Biochemist: The target is a tetratricopeptide repeat protein from Paenibacillus darwinianus, or possibly one domain of it: GEPYLRLAAVTAGGDANKALGYLEAFRGIHSSSCEGYYRMGRIYKALGRKSEARQAFEEALHVYRSLPRYKKREERGWALRSFWARNGV

The starting binder is an antibody Fv: VH: EVKLDETGGGLVQPGRPMKLSCVASGFSSSIEVANWVRQSPEKGLEWVAQIFSEDIMGETYYSDSVKGRFTISRDDSKSSVYLQMNNLRVEDMGIYYCTGLANFIYYWGQGTSVTVSS VL: DVVMTQTPLSLPVSLGDQASISCRSSQSFVEYDGYKIVRWYLQKPGQSPKVLIYKTSNLASGVPDRFSGSGSGTDFTLKISRVEAEDLGVYFCSQTSDISLTFGGGTKLEIK

Predicted starting complex, target first:
Amino acid sequence: GEPYLRLAAVTAGGDANKALGYLEAFRGIHSSSCEGYYRMGRIYKALGRKSEARQAFEEALHVYRSLPRYKKREERGWALRSFWARNGV
Amino acid sequence: EVKLDETGGGLVQPGRPMKLSCVASGFSSSIEVANWVRQSPEKGLEWVAQIFSEDIMGETYYSDSVKGRFTISRDDSKSSVYLQMNNLRVEDMGIYYCTGLANFIYYWGQGTSVTVSS
Amino acid sequence: DVVMTQTPLSLPVSLGDQASISCRSSQSFVEYDGYKIVRWYLQKPGQSPKVLIYKTSNLASGVPDRFSGSGSGTDFTLKISRVEAEDLGVYFCSQTSDISLTFGGGTKLEIK
């Protein structure tokens, strides 16, 4: 998952279509990482893709709700950032 | 018209409990985040507690000054938010406001006064 | 913990004057790019605070365009281009951290 987000981030400034392809690859792995979905949303926002950015931030929140307690402790900060970023898009 | 109406304040002796209620009306969707904020001449505006709706995170948070003594809760079927205050202290005295987040704006009620006096 | 410092504490003006109120955050929110959540409120005597500006520079519904907000990093400003009598009261800035609200100490806008 991380490699796809890294590739999307480095290509976002130059090749939007390639960056979007990497983001679709990340979405296809159905990550359980709130951080991952937060970063995906930030990349969509940088590409001007407000709807996809909002959906990514909402997915971070959805993932958070289903995490076990010890994972919630680790991911809570990313879920909070996603909530406020979603309200900002 | 969006409104938040606080009730439950009054005079209470130190060490005693009190429960505040906040009823929301006129919102087109549920309040995603609710807070209690208190105001006193000595400390100004001071955040007390926060609750997220279950649809968002279902988390509650408290300022250090009230942690362990106060409990925030909500009942969405009644469009209500509550603050249970135990072991009240003189420094808890002030006007307590309920706030609710909608469309990036916190709406505020008119406040309910809490007086803690021996 | 974030501390919001407002200046001045008291701002005496004549009607029609320009007014400027400053709010400084003890921490930069550059890392929270996309949700710089600074809000400005006006509280009149006997009333609760009412939002004037959200997201640093957006006017809330019904707020006259003589109000403007700006800022970035740690420094934020509220300006009133021409003060009217209805603008008098106490102004608060507010910032949302991850889990809390932090408020400035207030600025009383009053007639000279």

How does it sit?

Structural biologist: All structures and binding effects here come from calculation, not experiment. Numbering is sequential along each chain; H: and L: mark the heavy and light chains, and target residues have no prefix.

The antibody covers a helical patch around Leu80, Phe83 and Trp84. Heavy-chain loops surround Phe83, while CDR-H3 and the light chain share Trp84. At the edges, H:Glu32, H:Glu59 and L:Asp33 form salt bridges with Arg86, Arg76 and Arg42, respectively.

Biochemist: The first step is H:Phe104→Lys + L:Tyr35→Trp. What happens?

Structural biologist: H:Phe104, in CDR-H3, rests against Asn87, and L:Tyr35, in CDR-L1, against Trp84 and Ala85. The prediction is essentially unchanged, so the starting design remains the current lead. The tryptophan meets Ala85 and Gly88, and H:Tyr106 reaches Trp84, but the lysine sits near the like-charged Arg54. Gains and costs may cancel.

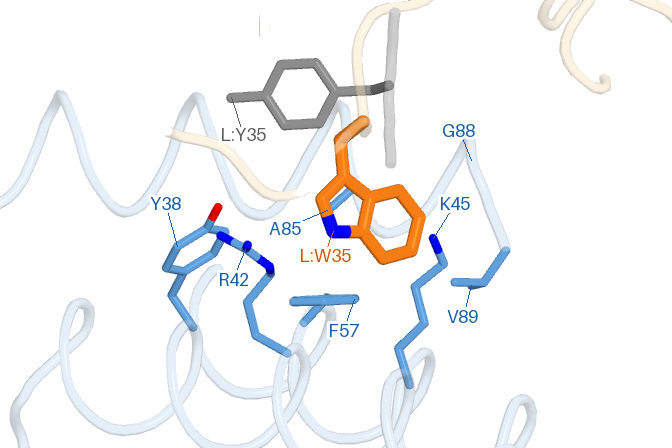
L:Tyr35→Trp near Ala85 and Gly88, with the old side chain gray, the new one orange and target residues blue. These views use one predicted model apiece and draw its polar contacts as dashes; the text follows the consensus of the predictions, so the two can differ.

Biochemist: What about L:Asp98→Glu, in CDR-L3?

Structural biologist: The aspartate only grazes Leu80 and Trp84. The modelled interaction stays about level, and the mutation is dropped. The longer glutamate forms a salt bridge with Arg81, perhaps gaining little because water competes for both charges.

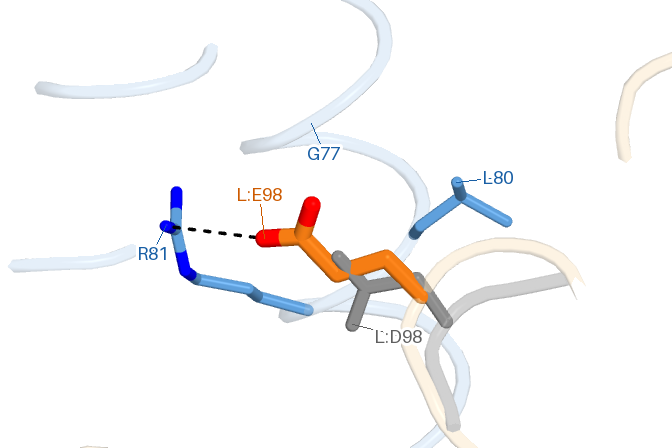
L:Asp98→Glu with Gly77, Leu80 and Arg81.

Biochemist: And H:Tyr106→Ile?

Structural biologist: This CDR-H3 tyrosine just brushes Trp84. The variant draws level in the prediction and is not kept. Isoleucine finds Val89 while H:Leu101 loses Trp84, apparently an even trade of nonpolar contacts.

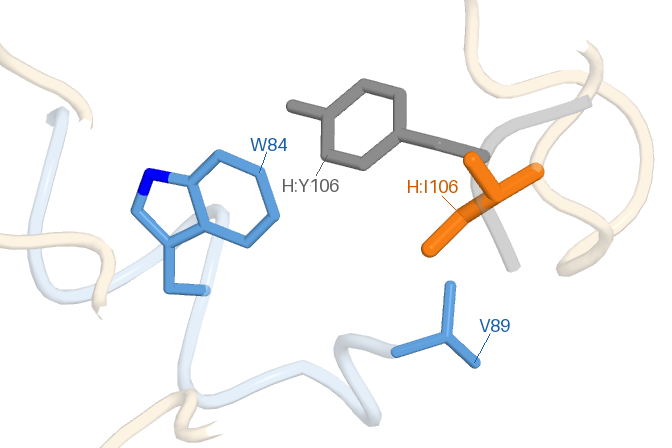
H:Tyr106→Ile with Trp84 and Val89.

Biochemist: What does H:Glu32→Tyr + L:Asp33→Asn do?

Structural biologist: H:Glu32, in CDR-H1, touches Phe83 and pairs with Arg86; L:Asp33, in CDR-L1, pairs with Arg42. The variant comes out far behind in the prediction and is discarded. It has no reliable placement on the target, so contacts cannot explain the loss or assign it to either mutation.

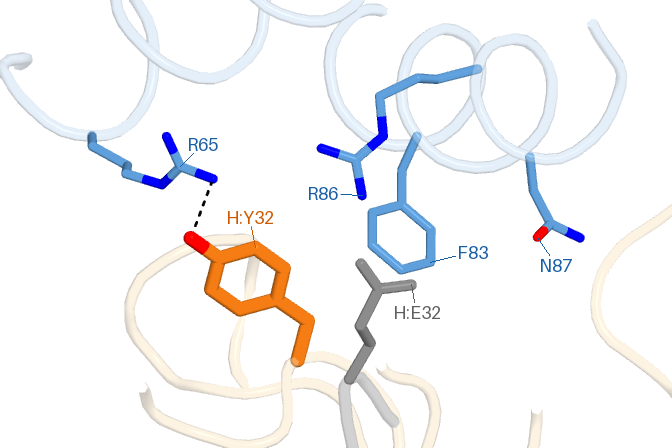
H:Glu32→Tyr with Arg65, Phe83, Arg86 and Asn87.

Biochemist: How does L:Asp98→Leu fare?

Structural biologist: It replaces the aspartate that skims Leu80 and Trp84. The modelled interaction gets stronger, making this the current lead. Leucine nestles against Leu80 and Arg81, with a backbone hydrogen bond to Trp84. A nonpolar side chain probably suits Leu80 and the arginine's hydrocarbon stem better than either acid does.

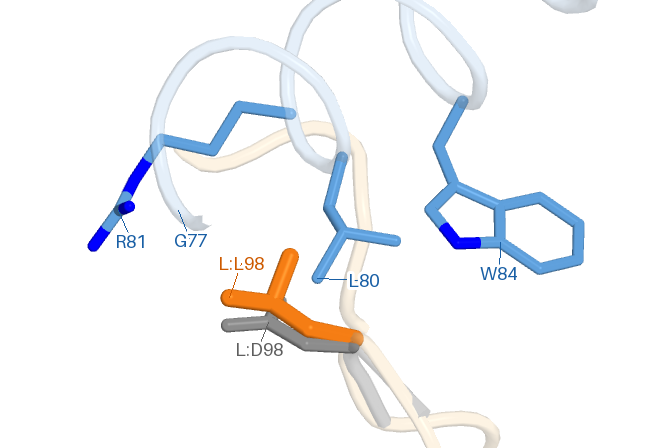
L:Asp98→Leu with Leu80, Arg81 and Trp84.

Biochemist: Next is H:Glu32→Gln + H:Met57→Ile.

Structural biologist: The glutamate contacts Phe83 and Arg86, and the CDR-H2 methionine lies against Tyr64, Ala79 and Leu80. This pair comes out ahead in the prediction and joins L:Leu98 in the current lead. Glutamine keeps Phe83 without the salt bridge, and isoleucine touches Tyr64, Arg76 and Leu80. H:Glu59 loses Tyr64, and H:Ile56 loses a backbone hydrogen bond to Arg65. The less flexible isoleucine may fit better, but neither mutation can be credited alone.

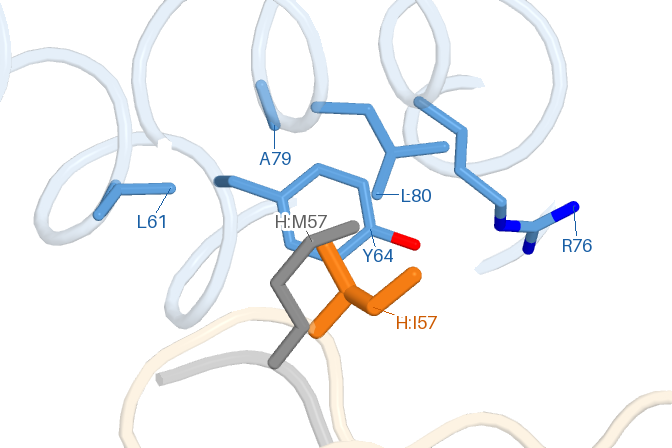
H:Met57→Ile with Tyr64, Arg76, Ala79 and Leu80.

Biochemist: What about H:Phe104→Trp + L:Leu98→Phe?

Structural biologist: H:Phe104 touches Asn87, and L:Leu98 contacts Leu80, Arg81 and Trp84. The modelled interaction gets weaker, so both stay as they are. Tryptophan adds Gly88 and a hydrogen bond to the Asn87 backbone; the new phenylalanine retains Arg81 and Trp84 but leaves Leu80. That loss may matter, though either mutation could be responsible.

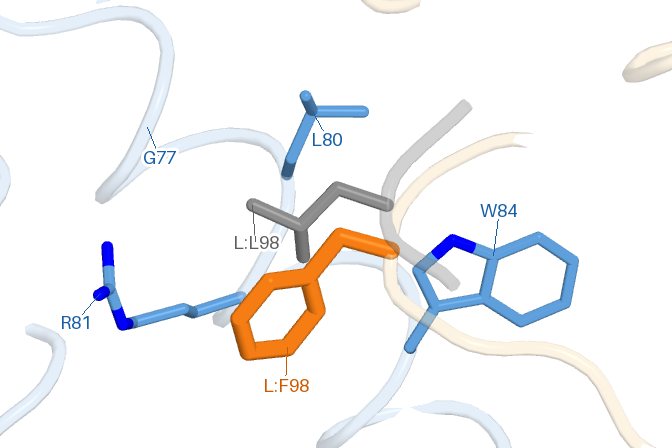
L:Leu98→Phe with Leu80, Arg81 and Trp84.

Biochemist: And H:Val33→Gly + L:Tyr35→Leu?

Structural biologist: The CDR-H1 valine leans on Phe83, while the tyrosine has no lasting contact in the current lead. The pair falls behind in the prediction and is set aside. Glycine loses Phe83, and leucine only grazes Trp84. Hydrogen bonds form to Asn87 and Tyr64, but packing against Arg76 and the L:Leu98 hydrogen bond disappear. Removing the valine plausibly loosens the fit, although its effect is not isolated.

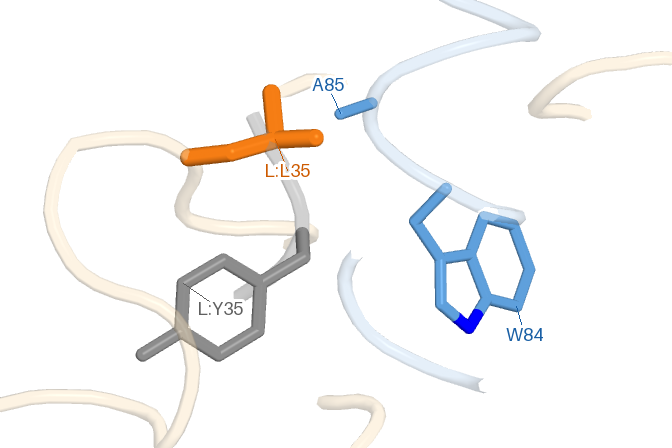
L:Tyr35→Leu with Trp84 and Ala85, the old binder superimposed on the new pose.

Biochemist: What happens with H:Leu101→Arg?

Structural biologist: This CDR-H3 leucine spans Phe83 and Trp84. With arginine the modelled interaction gets weaker, so leucine stays. Arginine touches Trp84 and Asn87 and hydrogen-bonds to the backbone of Asn87 and Gly88, but gives up Phe83. Those polar bonds seem a poor substitute for nonpolar contact with both rings.

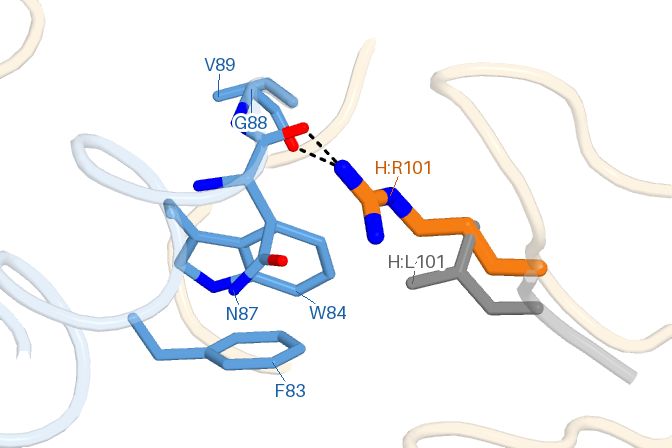
H:Leu101→Arg with Phe83, Trp84, Asn87 and Gly88.

Biochemist: Then L:Tyr35→Gln + L:Ile99→Ser?

Structural biologist: The tyrosine makes no persistent contact, and the CDR-L3 isoleucine now only brushes Leu80. The prediction hardly moves, and the current lead stands. Neither replacement engages the target steadily, though L:Lys55 reaches Gly88. Both positions appear peripheral in this pose.

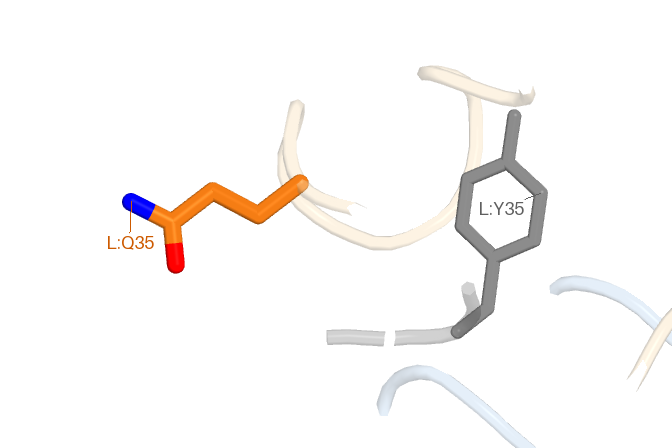
L:Tyr35→Gln, the old binder superimposed on the new pose, with no target residue near enough to draw.

Biochemist: How about H:Ile57→Tyr + L:Asp33→Met?

Structural biologist: The isoleucine sits against Tyr64, Arg76 and Leu80; the aspartate now only skims Arg42, Lys45 and Gly88. The modelled interaction gets much weaker, and neither is adopted. Tyrosine moves to Arg65 and methionine to Trp84. Despite gains that include an H:Asp55 salt bridge with Arg86, H:Gln32 and H:Leu101 both lose Phe83. The ring may be too bulky for isoleucine's niche, though methionine could contribute.

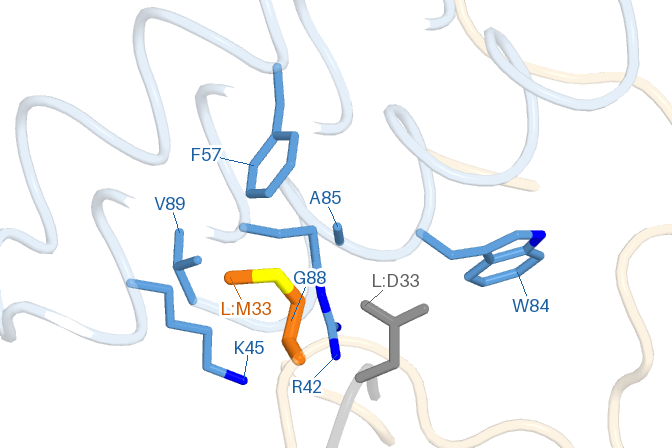
L:Asp33→Met with Arg42, Lys45, Trp84 and Gly88.

Biochemist: What does H:Ile56→Phe + H:Ile57→Gly give?

Structural biologist: In CDR-H2, H:Ile56 touches Phe83, and its neighbor contacts Tyr64, Arg76 and Leu80. The variant lands far behind in the prediction and is dropped. No dependable pose emerges, leaving no contacts to interpret. Glycine might leave a cavity, or phenylalanine might crowd the loop.

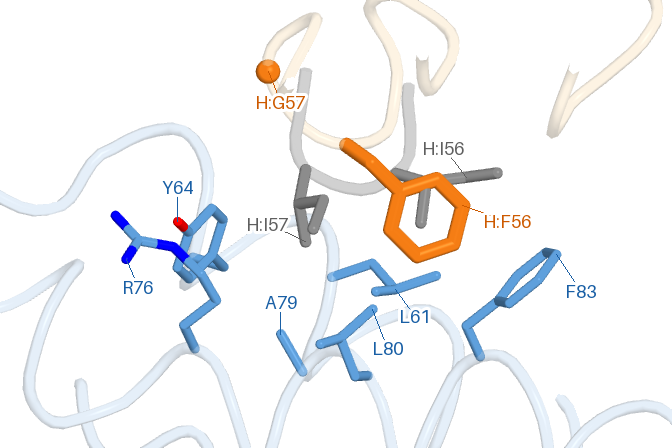
H:Ile56→Phe + H:Ile57→Gly with Tyr64, Arg76, Leu80 and Phe83, the variant superimposed on the earlier design's pose.

Biochemist: And H:Ile57→Trp + L:Gly34→Glu?

Structural biologist: The isoleucine occupies its niche by Tyr64, Arg76 and Leu80, while the CDR-L1 glycine has no regular partner. The modelled interaction gets weaker, so the current lead holds. Tryptophan shifts to Arg65 and Lys72, and H:Leu101 again loses Phe83. Glutamate forms salt bridges with Arg42 and Lys45, and H:Asp55 trades its Arg65 hydrogen bond for one with Arg86, a salt bridge. These charge pairs apparently cannot offset the disturbed packing.

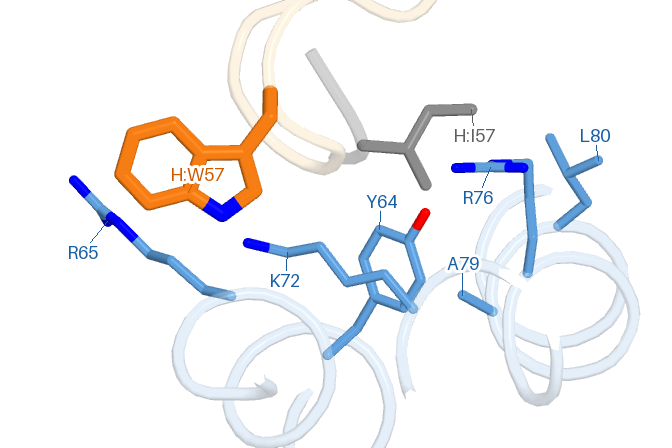
H:Ile57→Trp with Tyr64, Arg65, Lys72, Arg76 and Leu80.

Biochemist: What about H:Leu101→Ala?

Structural biologist: The leucine lies across Phe83 and Trp84. Alanine comes out far behind in the prediction and is not retained. It keeps no stable contact, presumably being too short to reach either ring. As a lone mutation, it points directly to this leucine's importance.

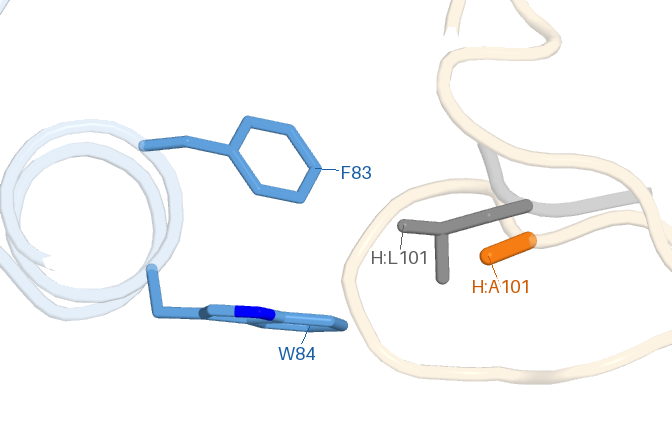
H:Leu101→Ala with Phe83 and Trp84.

Biochemist: How does H:Asp55→Trp + H:Ile57→Tyr turn out?

Structural biologist: The CDR-H2 aspartate has a backbone hydrogen bond with Arg65, and the isoleucine touches Tyr64, Arg76 and Leu80. The modelled interaction gets far weaker, and both mutations are dropped. Tryptophan spreads across Glu58, Leu61, His62, Phe83 and Arg86, but tyrosine ends up by Lys72. H:Leu101 loses Phe83, as in every variant with a ring replacing H:Ile57. That suggests bulk there shifts the interface, although each such variant carries another mutation.

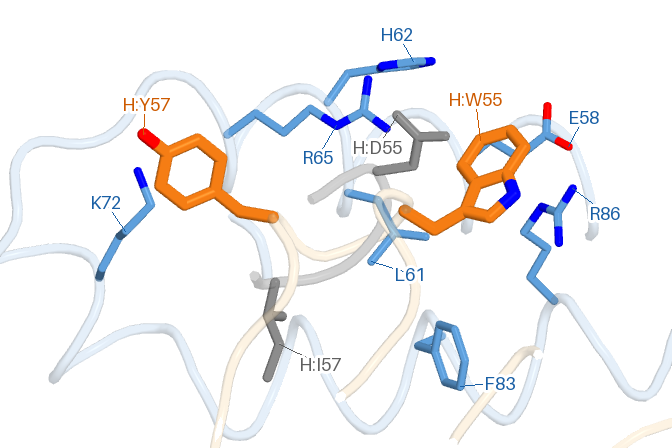
H:Asp55→Trp + H:Ile57→Tyr with Leu61, Arg65, Lys72, Phe83 and Arg86.

Biochemist: And L:Tyr32→Phe + L:Gly34→Arg?

Structural biologist: The CDR-L1 tyrosine has a backbone hydrogen bond with Lys45, and the glycine makes no steady contact. The pair finishes about even in the prediction, leaving the current lead in place. Phenylalanine settles against Arg81, and arginine finds no lasting partner, suggesting this edge tolerates some variation.

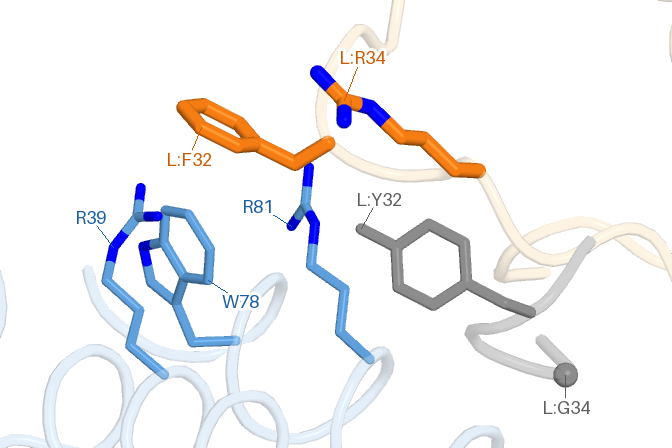
L:Tyr32→Phe + L:Gly34→Arg with Arg39, Trp78 and Arg81, the old binder superimposed on the new pose.

Biochemist: Which design is best overall?

Structural biologist: The one from step six, carrying H:Glu32→Gln + H:Met57→Ile + L:Asp98→Leu. It comes out far ahead of the start in the prediction, with moderate confidence in its interface.

Its sequence is: VH: EVKLDETGGGLVQPGRPMKLSCVASGFSSSIQVANWVRQSPEKGLEWVAQIFSEDIIGETYYSDSVKGRFTISRDDSKSSVYLQMNNLRVEDMGIYYCTGLANFIYYWGQGTSVTVSS VL: DVVMTQTPLSLPVSLGDQASISCRSSQSFVEYDGYKIVRWYLQKPGQSPKVLIYKTSNLASGVPDRFSGSGSGTDFTLKISRVEAEDLGVYFCSQTSLISLTFGGGTKLEIK

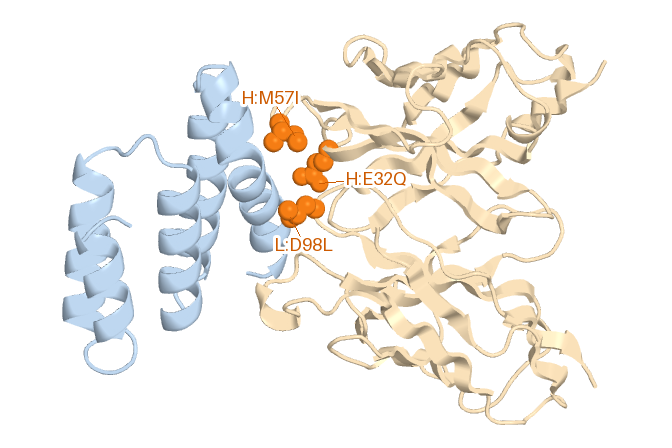
The whole final complex, with the target pale blue, the binder pale orange and side chains that differ from the start as orange spheres.

Biochemist: So what does this target want from a binder?

Structural biologist: The predictions favor close nonpolar contact with Leu80, Phe83 and Trp84. The clearest evidence is for H:Leu101, spanning both aromatic rings, and L:Leu98, beside Leu80 and Arg81; medium-sized aliphatic side chains suit both positions. They also favor H:Ile57 by Tyr64, Arg76 and Leu80, together with neutral H:Gln32 by Phe83. H:Val33, H:Phe52 and H:Ile56 complete the nonpolar surround of Phe83, while H:Glu59 pairs with Arg76, though none is changed on its own.

The predictions argue against shrinking or charging H:Leu101 and, less directly, against rings or glycine in place of H:Ile57. Extra salt bridges at the basic rim bring no evident predicted gain, and added contacts are best avoided when they cost the packing around Leu80 and Phe83.